The target is a YqcC-like domain-containing protein from Gammaproteobacteria.

Target sequence: MTLHDSVRDRLRAIEALLRETEHWQETAPDSSAFASDKPFCLDTLEPLEWLQWVLIPRMHQLLESGQPLPQNFAVAPYYEMALDQAHPVRESMLAELLLLDALFAGEQA

Starting nanobody, numbered sequentially along the chain: QLQLVESGGGLVQAGGSMRLSCAASRNIDSYLVGWHRQAPGKQRELVAKIRVGLTRYADSVKGRFTISRDNTKNTVYLQMNSLKVEDTAVYYCAAAELFESRPYWGQGTQVTVSS

This is the structural model for those sequences.
């Protein structure tokens, strides 16, 4: 299994988790949520919305275009703080984000 | 490299107030900044966090604690009012940014609330 296949599988697992927990939105947030000048709309999108509307589409785009994957990829540490401790999907999502991050750990070495 | 230094801790009587400061060595405007605390024998827990203008609080401190930031000083504050003995803990400041491999943590400042 290639690195790209592994990354694709992790993205699909994150999507499945969002769907299974009823956090997958069928309608995009208002366009103003995407007009932020902060990196990747993190100031206007809720943490799980950012996964659905920014992370997943951008990563699939990179995979489909054959472009190099990011060298500095770590999402789980941010989400450990960003998801409230009482959030019902926190532990399951952190586990998936850790699996995704682990695929990039060797690219910096 | 980002360094975080907490200050403002100490001894306070129950019902009192105290303000903690987390001074950053550089601009942290884009960072998610959190105050965490760890009481003896307990796991570390998030108390309050701030990202740009959005704040969130643990239920145990909601209404009593306020997190704020002063971007001109690269400093994040935790104003603690109506302090209780159960607020006794080491308070840590943490800052996280997307695509960084781990959060930055301060060394902590002790808060002791006496009855």
């Amino acid at each position: 299994m290639t690195l790209h296949d592994s990354v694709r599988d992790r993205l699909r697992a994150i999507e499945a988790l969002l769907r299974e927990t009823e956090h997958w939105q069928e309608t995009a947030p208002d366009s103003s949520a995407f007009a932020s000048d902060k990196p990747f709309c993190l100031d206007t999108l809720e943490p799980l919305e950012w996964l659905q509307w920014v992370l997943i589409p951008r990563m699939h785009q990179l995979l489909e275009s054959g472009q190099p994957l990011p060298q500095n990829f770590a999402v789980a540490p941010y989400y450990e703080m960003a998801l409230d401790q009482a959030h019902p999907v926190r532990e399951s999502m952190l586990a998936e984000l850790l699996l995704l991050d682990a695929l990039f750990a060797g690219e910096q070495a | 490299q980002l360094q975080l230094v907490e200050s403002g801790g100490g001894l306070v009587q129950a019902g009192g107030s105290m303000r903690l400061s987390c001074a950053a060595s550089r601009n942290i405007d884009s960072y998610l900044v959190g105050w965490h605390r760890q009481a003896p024998g307990k796991q570390r827990e998030l108390v309050a966090k701030i990202r740009v203008g959005l704040t969130r609080y643990a239920d145990s401190v909601k209404g009593r604690f306020t997190i704020s930031r002063d971007n001109t000083k690269n400093t994040v504050y935790l104003q603690m009012n109506s302090l209780k003995v159960e607020d006794t803990a080491v308070y840590y400041c943490a800052a996280a940014e997307l695509f960084e491999s781990r959060p930055y943590w301060g060394q902590g400042t002790q808060v002791t609330v006496s009855s």

The structures and binding effects here, however plausible, are computed rather than measured.

## Candidate 1

Problem: How would binding shift if the binder took on R to W at position 51?

Solution: It would likely weaken sharply, so the start remains the reference, our running best. Binder R51 rests against target L42 and hydrogen-bonds to its backbone. Tryptophan yields no reliable pose, perhaps because its rigid rings cannot mimic arginine's flexible reach.

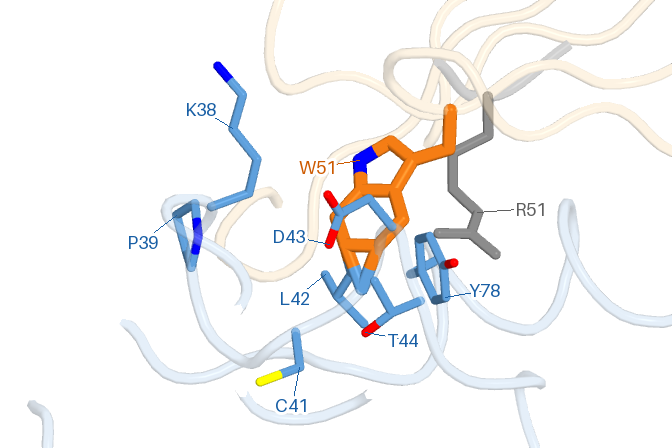
R (gray) to W (orange) at position 51, with target residues including L42 and D43 in blue. Dashes in these pictures mark polar contacts in a single prediction; the text counts only contacts that most of the models share.

## Candidate 2

Problem: Does V to H at position 52 keep, gain or lose binding?

Solution: It is predicted to keep it, and the reference stands. Both side chains touch target D43. Histidine also reaches K38, with no evident benefit.

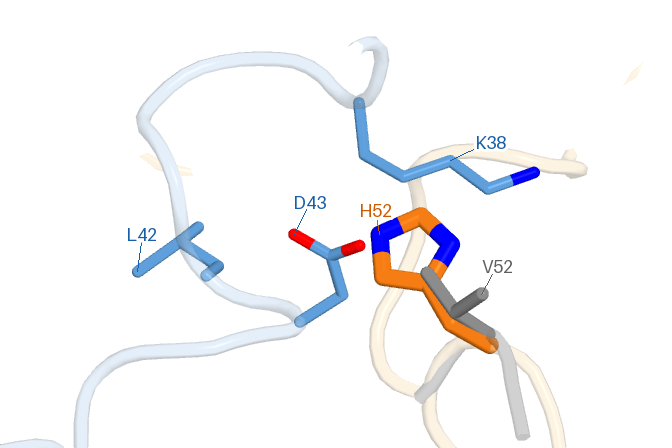
V to H at position 52, beside target K38, L42 and D43.

## Candidate 3

Problem: Is E to G at position 97 bad news for binding?

Solution: Neither good nor bad, by prediction, so it is not kept. Glutamate only grazes target P39 and Y78, and glycine only Y78. Elsewhere, binder R51 gains a salt bridge to target E46, and binder A96 replaces A94 against target M81.

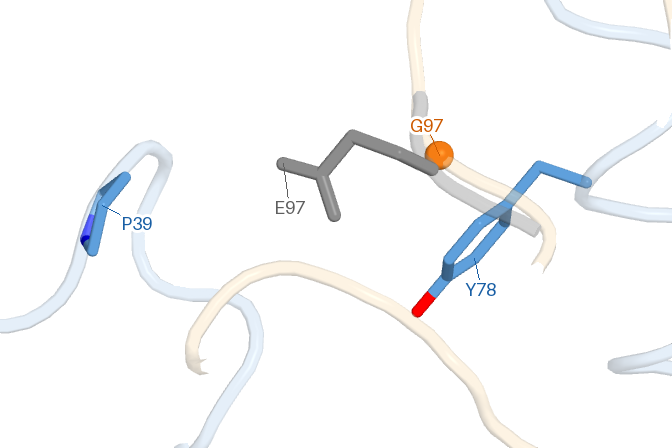
E to G at position 97, near target P39 and Y78.

## Candidate 4

Problem: How would binding shift with R to Y at position 51?

Solution: It would likely weaken, so arginine stays. Tyrosine gives no dependable pose, suggesting that this smaller aromatic also cannot replace arginine's hydrogen bond to target L42.

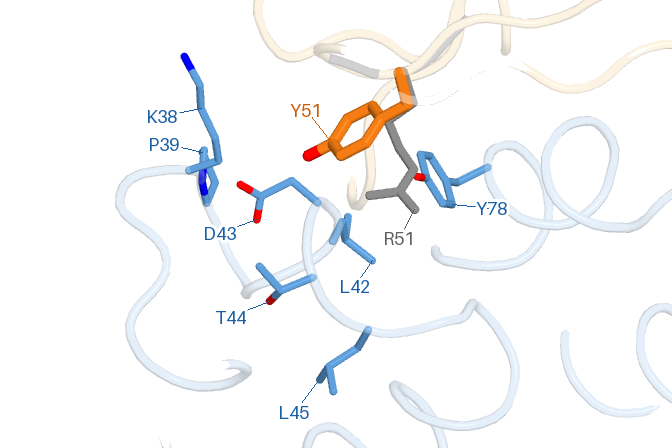
R to Y at position 51, near target L42, D43 and L45.

## Candidate 5

Problem: Should L to I at position 32 keep, gain or lose binding?

Solution: A gain is predicted, making this the reference. Both isomers sit against target Y78, M81 and A82, but isoleucine branches nearer the backbone and may seat the binder better on this helix. Binder A96 moves from target Y78 to M81, binder L98 reaches target Y79, and binder R51 pairs with target E46.

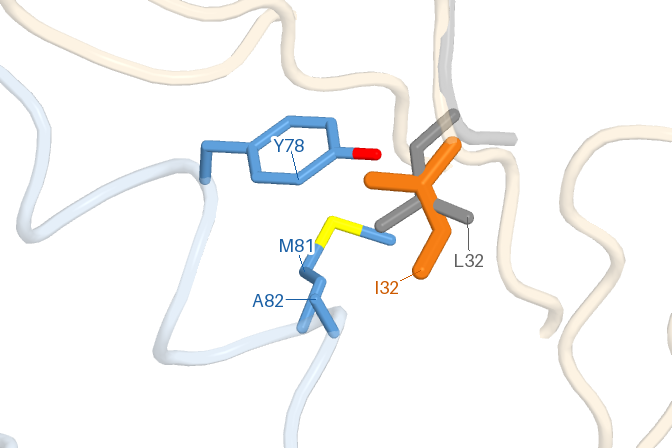
L to I at position 32, beside target Y78, M81 and A82.

## Candidate 6

Problem: Does L to I at position 98 spell trouble for binding?

Solution: No, predicted binding is about level, and leucine stays. Isoleucine loses target Y79 but retains L42, W50, V75 and Y78, apparently covering enough of this hydrophobic patch.

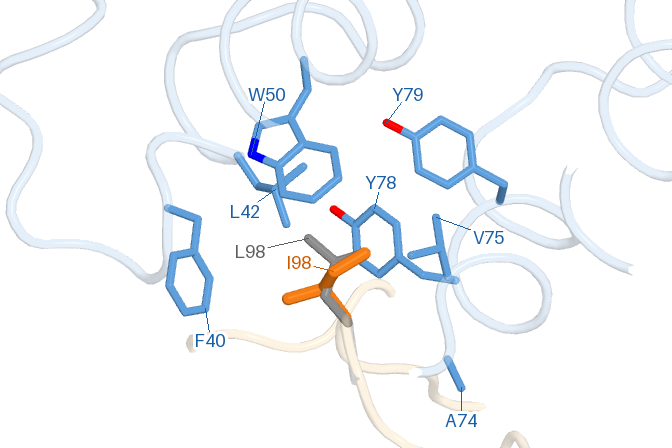
L to I at position 98, among target L42, W50, V75 and Y78.

## Candidate 7

Problem: What happens to binding with R to M at position 102?

Solution: It is expected to weaken, so the mutation is dropped. Either residue merely brushes target P77, leaving the result unexplained locally. Binder F99 does lose contact with target W50, which may contribute.

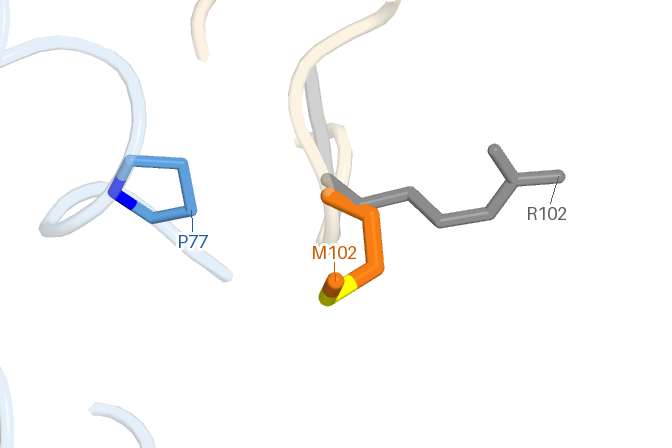
R to M at position 102, near target P77.

## Candidate 8

Problem: Is binding kept, gained or lost with G to D at position 34?

Solution: A large loss is predicted, and glycine stays. Binder G34 lies just within reach of target M81, while aspartate leaves no credible pose. There may be no room here for a side chain.

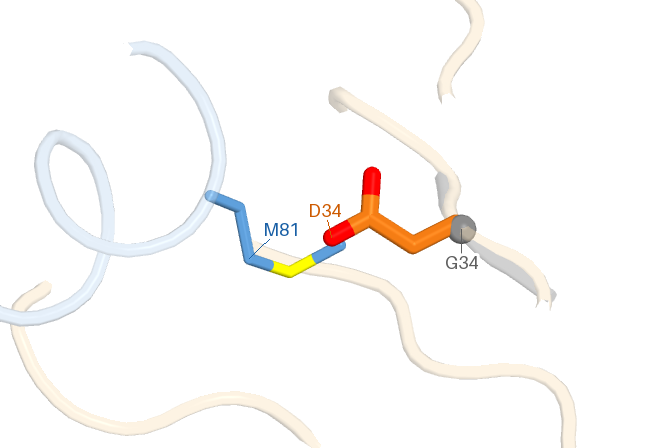
G to D at position 34, overlaid on the reference pose near target M81.

## Candidate 9

Problem: With binder I32 in place, is R to Y at position 51 bad news?

Solution: Yes, predicted binding falls steeply, and the reference holds. Arginine now pairs with target E46 and touches P47, besides bonding to the L42 backbone. Neutral tyrosine cannot form that salt bridge and again gives no reliable pose.

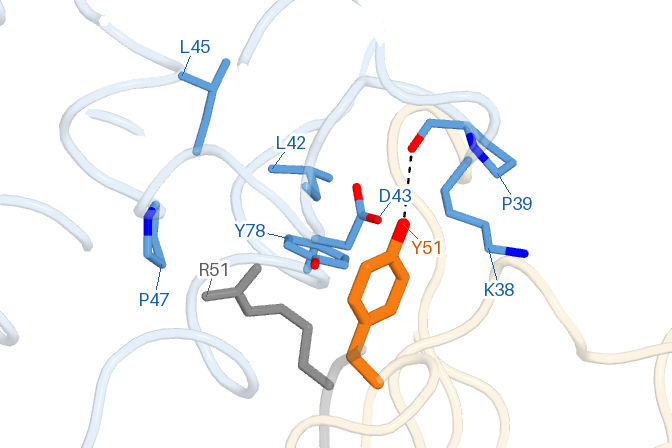
R to Y at position 51, near target L42, L45 and P47.

## Candidate 10

Problem: How would binding respond to P to I at position 103?

Solution: It is predicted to strengthen, and this becomes the reference. Proline only skims target P77, whereas isoleucine lies against P77, E80 and M81, plausibly burying more of the helix. Binder V52 also gains target K38, while binder L98 loses target Y79.

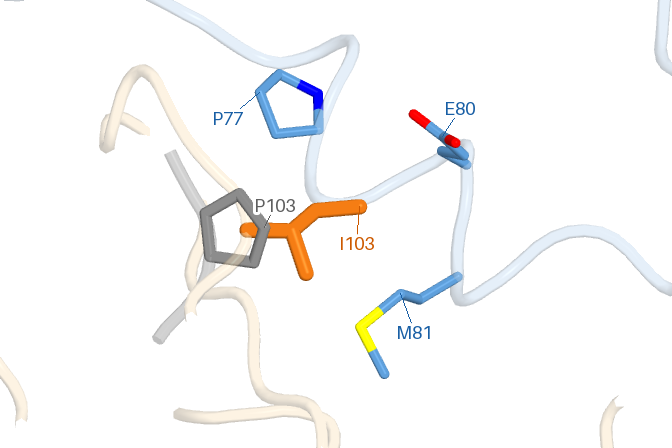
P to I at position 103, beside target P77, E80 and M81.

## Candidate 11

Problem: Does L to P at position 98 preserve, raise or lower binding?

Solution: It lowers predicted binding, so leucine stays. Proline keeps target L42, W50 and Y78 but loses F40 and V75, although binder F99 picks up target L55. Proline's compact ring probably covers too little of the patch and may constrain the binder's CDR3 loop.

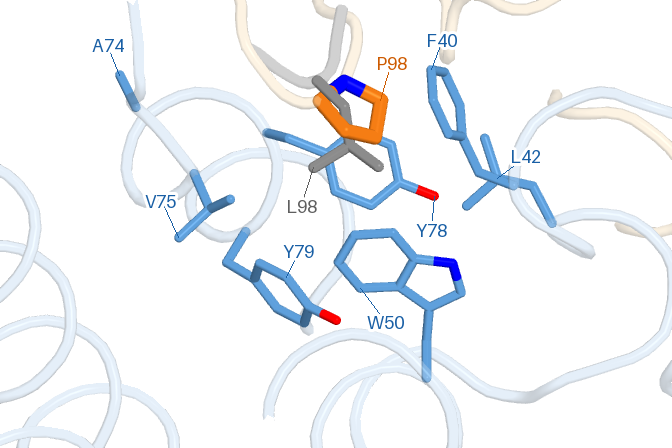
L to P at position 98, among target F40, L42, W50, V75 and Y78.

## Candidate 12

Problem: Is I to A at position 32 bad for binding?

Solution: Yes, weaker binding is expected, and isoleucine remains. Alanine touches target Y78 and M81 but not A82. Binder K49 loses its bonds to target A82 and D84 and sits near the like-charged target R90. New contacts from binder R51 and V52 apparently cannot make up for this.

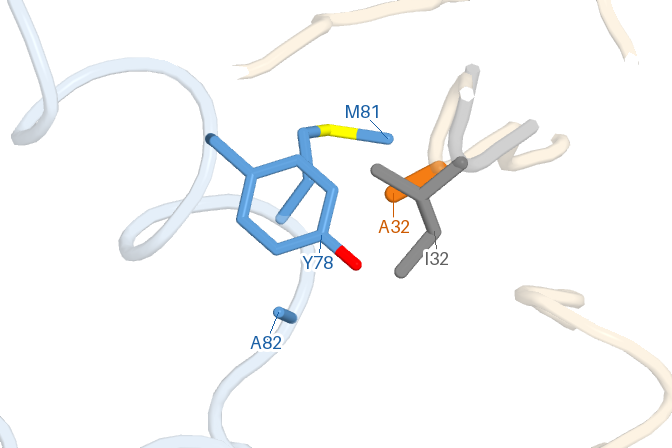
I to A at position 32, beside target Y78, M81 and A82.

## Candidate 13

Problem: Which way would binding move with V to G at position 52?

Solution: It is expected to strengthen, giving a new reference. Valine leans on target K38 and D43, while glycine scarcely meets L42 and D43. Removing the side chain may let neighbors settle closer: binder D29 forms a salt bridge with target K38, and binder S30 and R51 meet target P39 and L42, respectively.

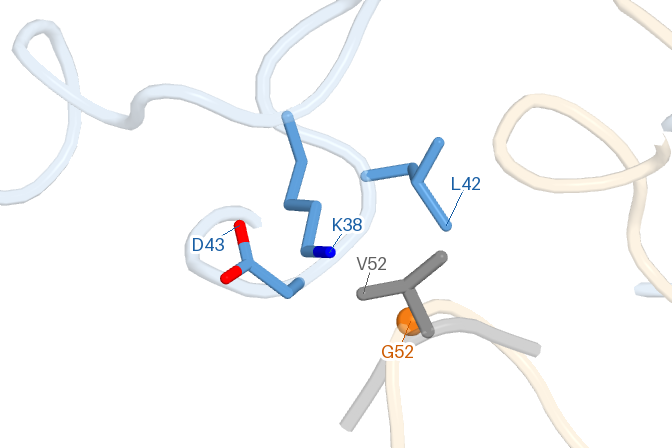
V to G at position 52, near target K38, L42 and D43.

## Candidate 14

Problem: Would G to L at position 34 keep, gain or lose binding?

Solution: A heavy loss is predicted, so glycine remains beside target M81. Leucine, like aspartate, yields no trustworthy pose, which points to crowding more than charge.

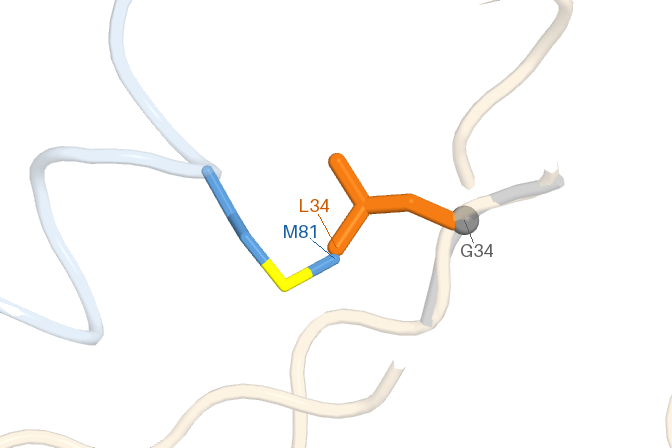
G to L at position 34, overlaid on the reference pose near target M81.

## Candidate 15

Problem: Does R to G at position 51 hurt binding?

Solution: Yes, severely in the prediction, and arginine is kept. It hydrogen-bonds to the backbone of target L42 and L45, rests against L42 and P47, and pairs with E46. Glycine makes no lasting contact, and extra packing by binder R56 and L98 seems a poor substitute.

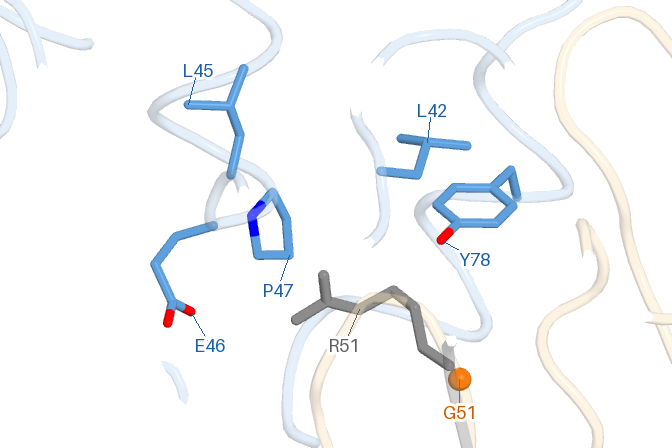
R to G at position 51, near target L42, L45, E46 and P47.

## Candidate 16

Problem: How would binding change with S to N at position 30?

Solution: It is predicted to weaken, so serine stays. Both residues contact target P39, but the larger asparagine may nudge its neighbors: binder D29 loses its salt bridge to target K38, and binder R51 its packing against target L42.

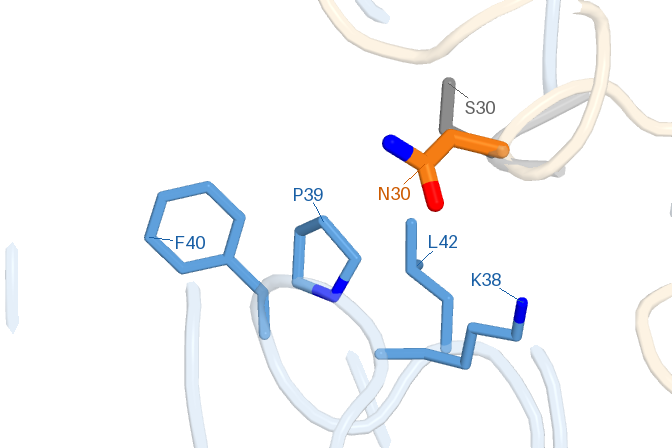
S to N at position 30, near target K38, P39, F40 and L42.

## What the target wants

The best design is candidate 13, predicted to bind far better than the start, with a confidently modelled interface. It carries L to I at position 32, V to G at position 52 and P to I at position 103.

Final sequence: QLQLVESGGGLVQAGGSMRLSCAASRNIDSYIVGWHRQAPGKQRELVAKIRGGLTRYADSVKGRFTISRDNTKNTVYLQMNSLKVEDTAVYYCAAAELFESRIYWGQGTQVTVSS

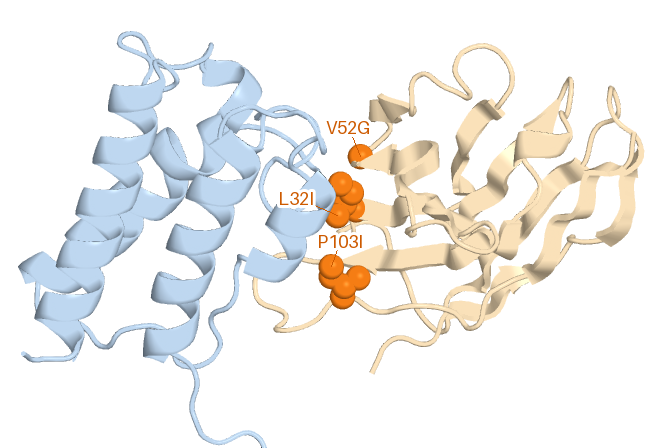
The final complex, with the target pale blue, the binder pale orange and the mutated side chains as orange spheres.

The predictions favor hydrophobic side chains at the heart of the interface. Isoleucines at binder positions 32 and 103 cover the target helix around M81. Leucine or isoleucine at 98 suits the patch around target W50 and V75, shared with binder F99.

Around these, they favor precise polar contacts, above all arginine at binder position 51 for the target's loop backbone and E46. Small residues, glycine at 52 and serine at 30, appear to let binder D29 pair with target K38. Binder K49 and R56 pair with target D84, though they, like D29 and F99, are never varied.

In the binder, the predictions argue against aromatics or glycine at 51, added bulk at 34, alanine at 32, proline at 98, asparagine at 30 and methionine at 102.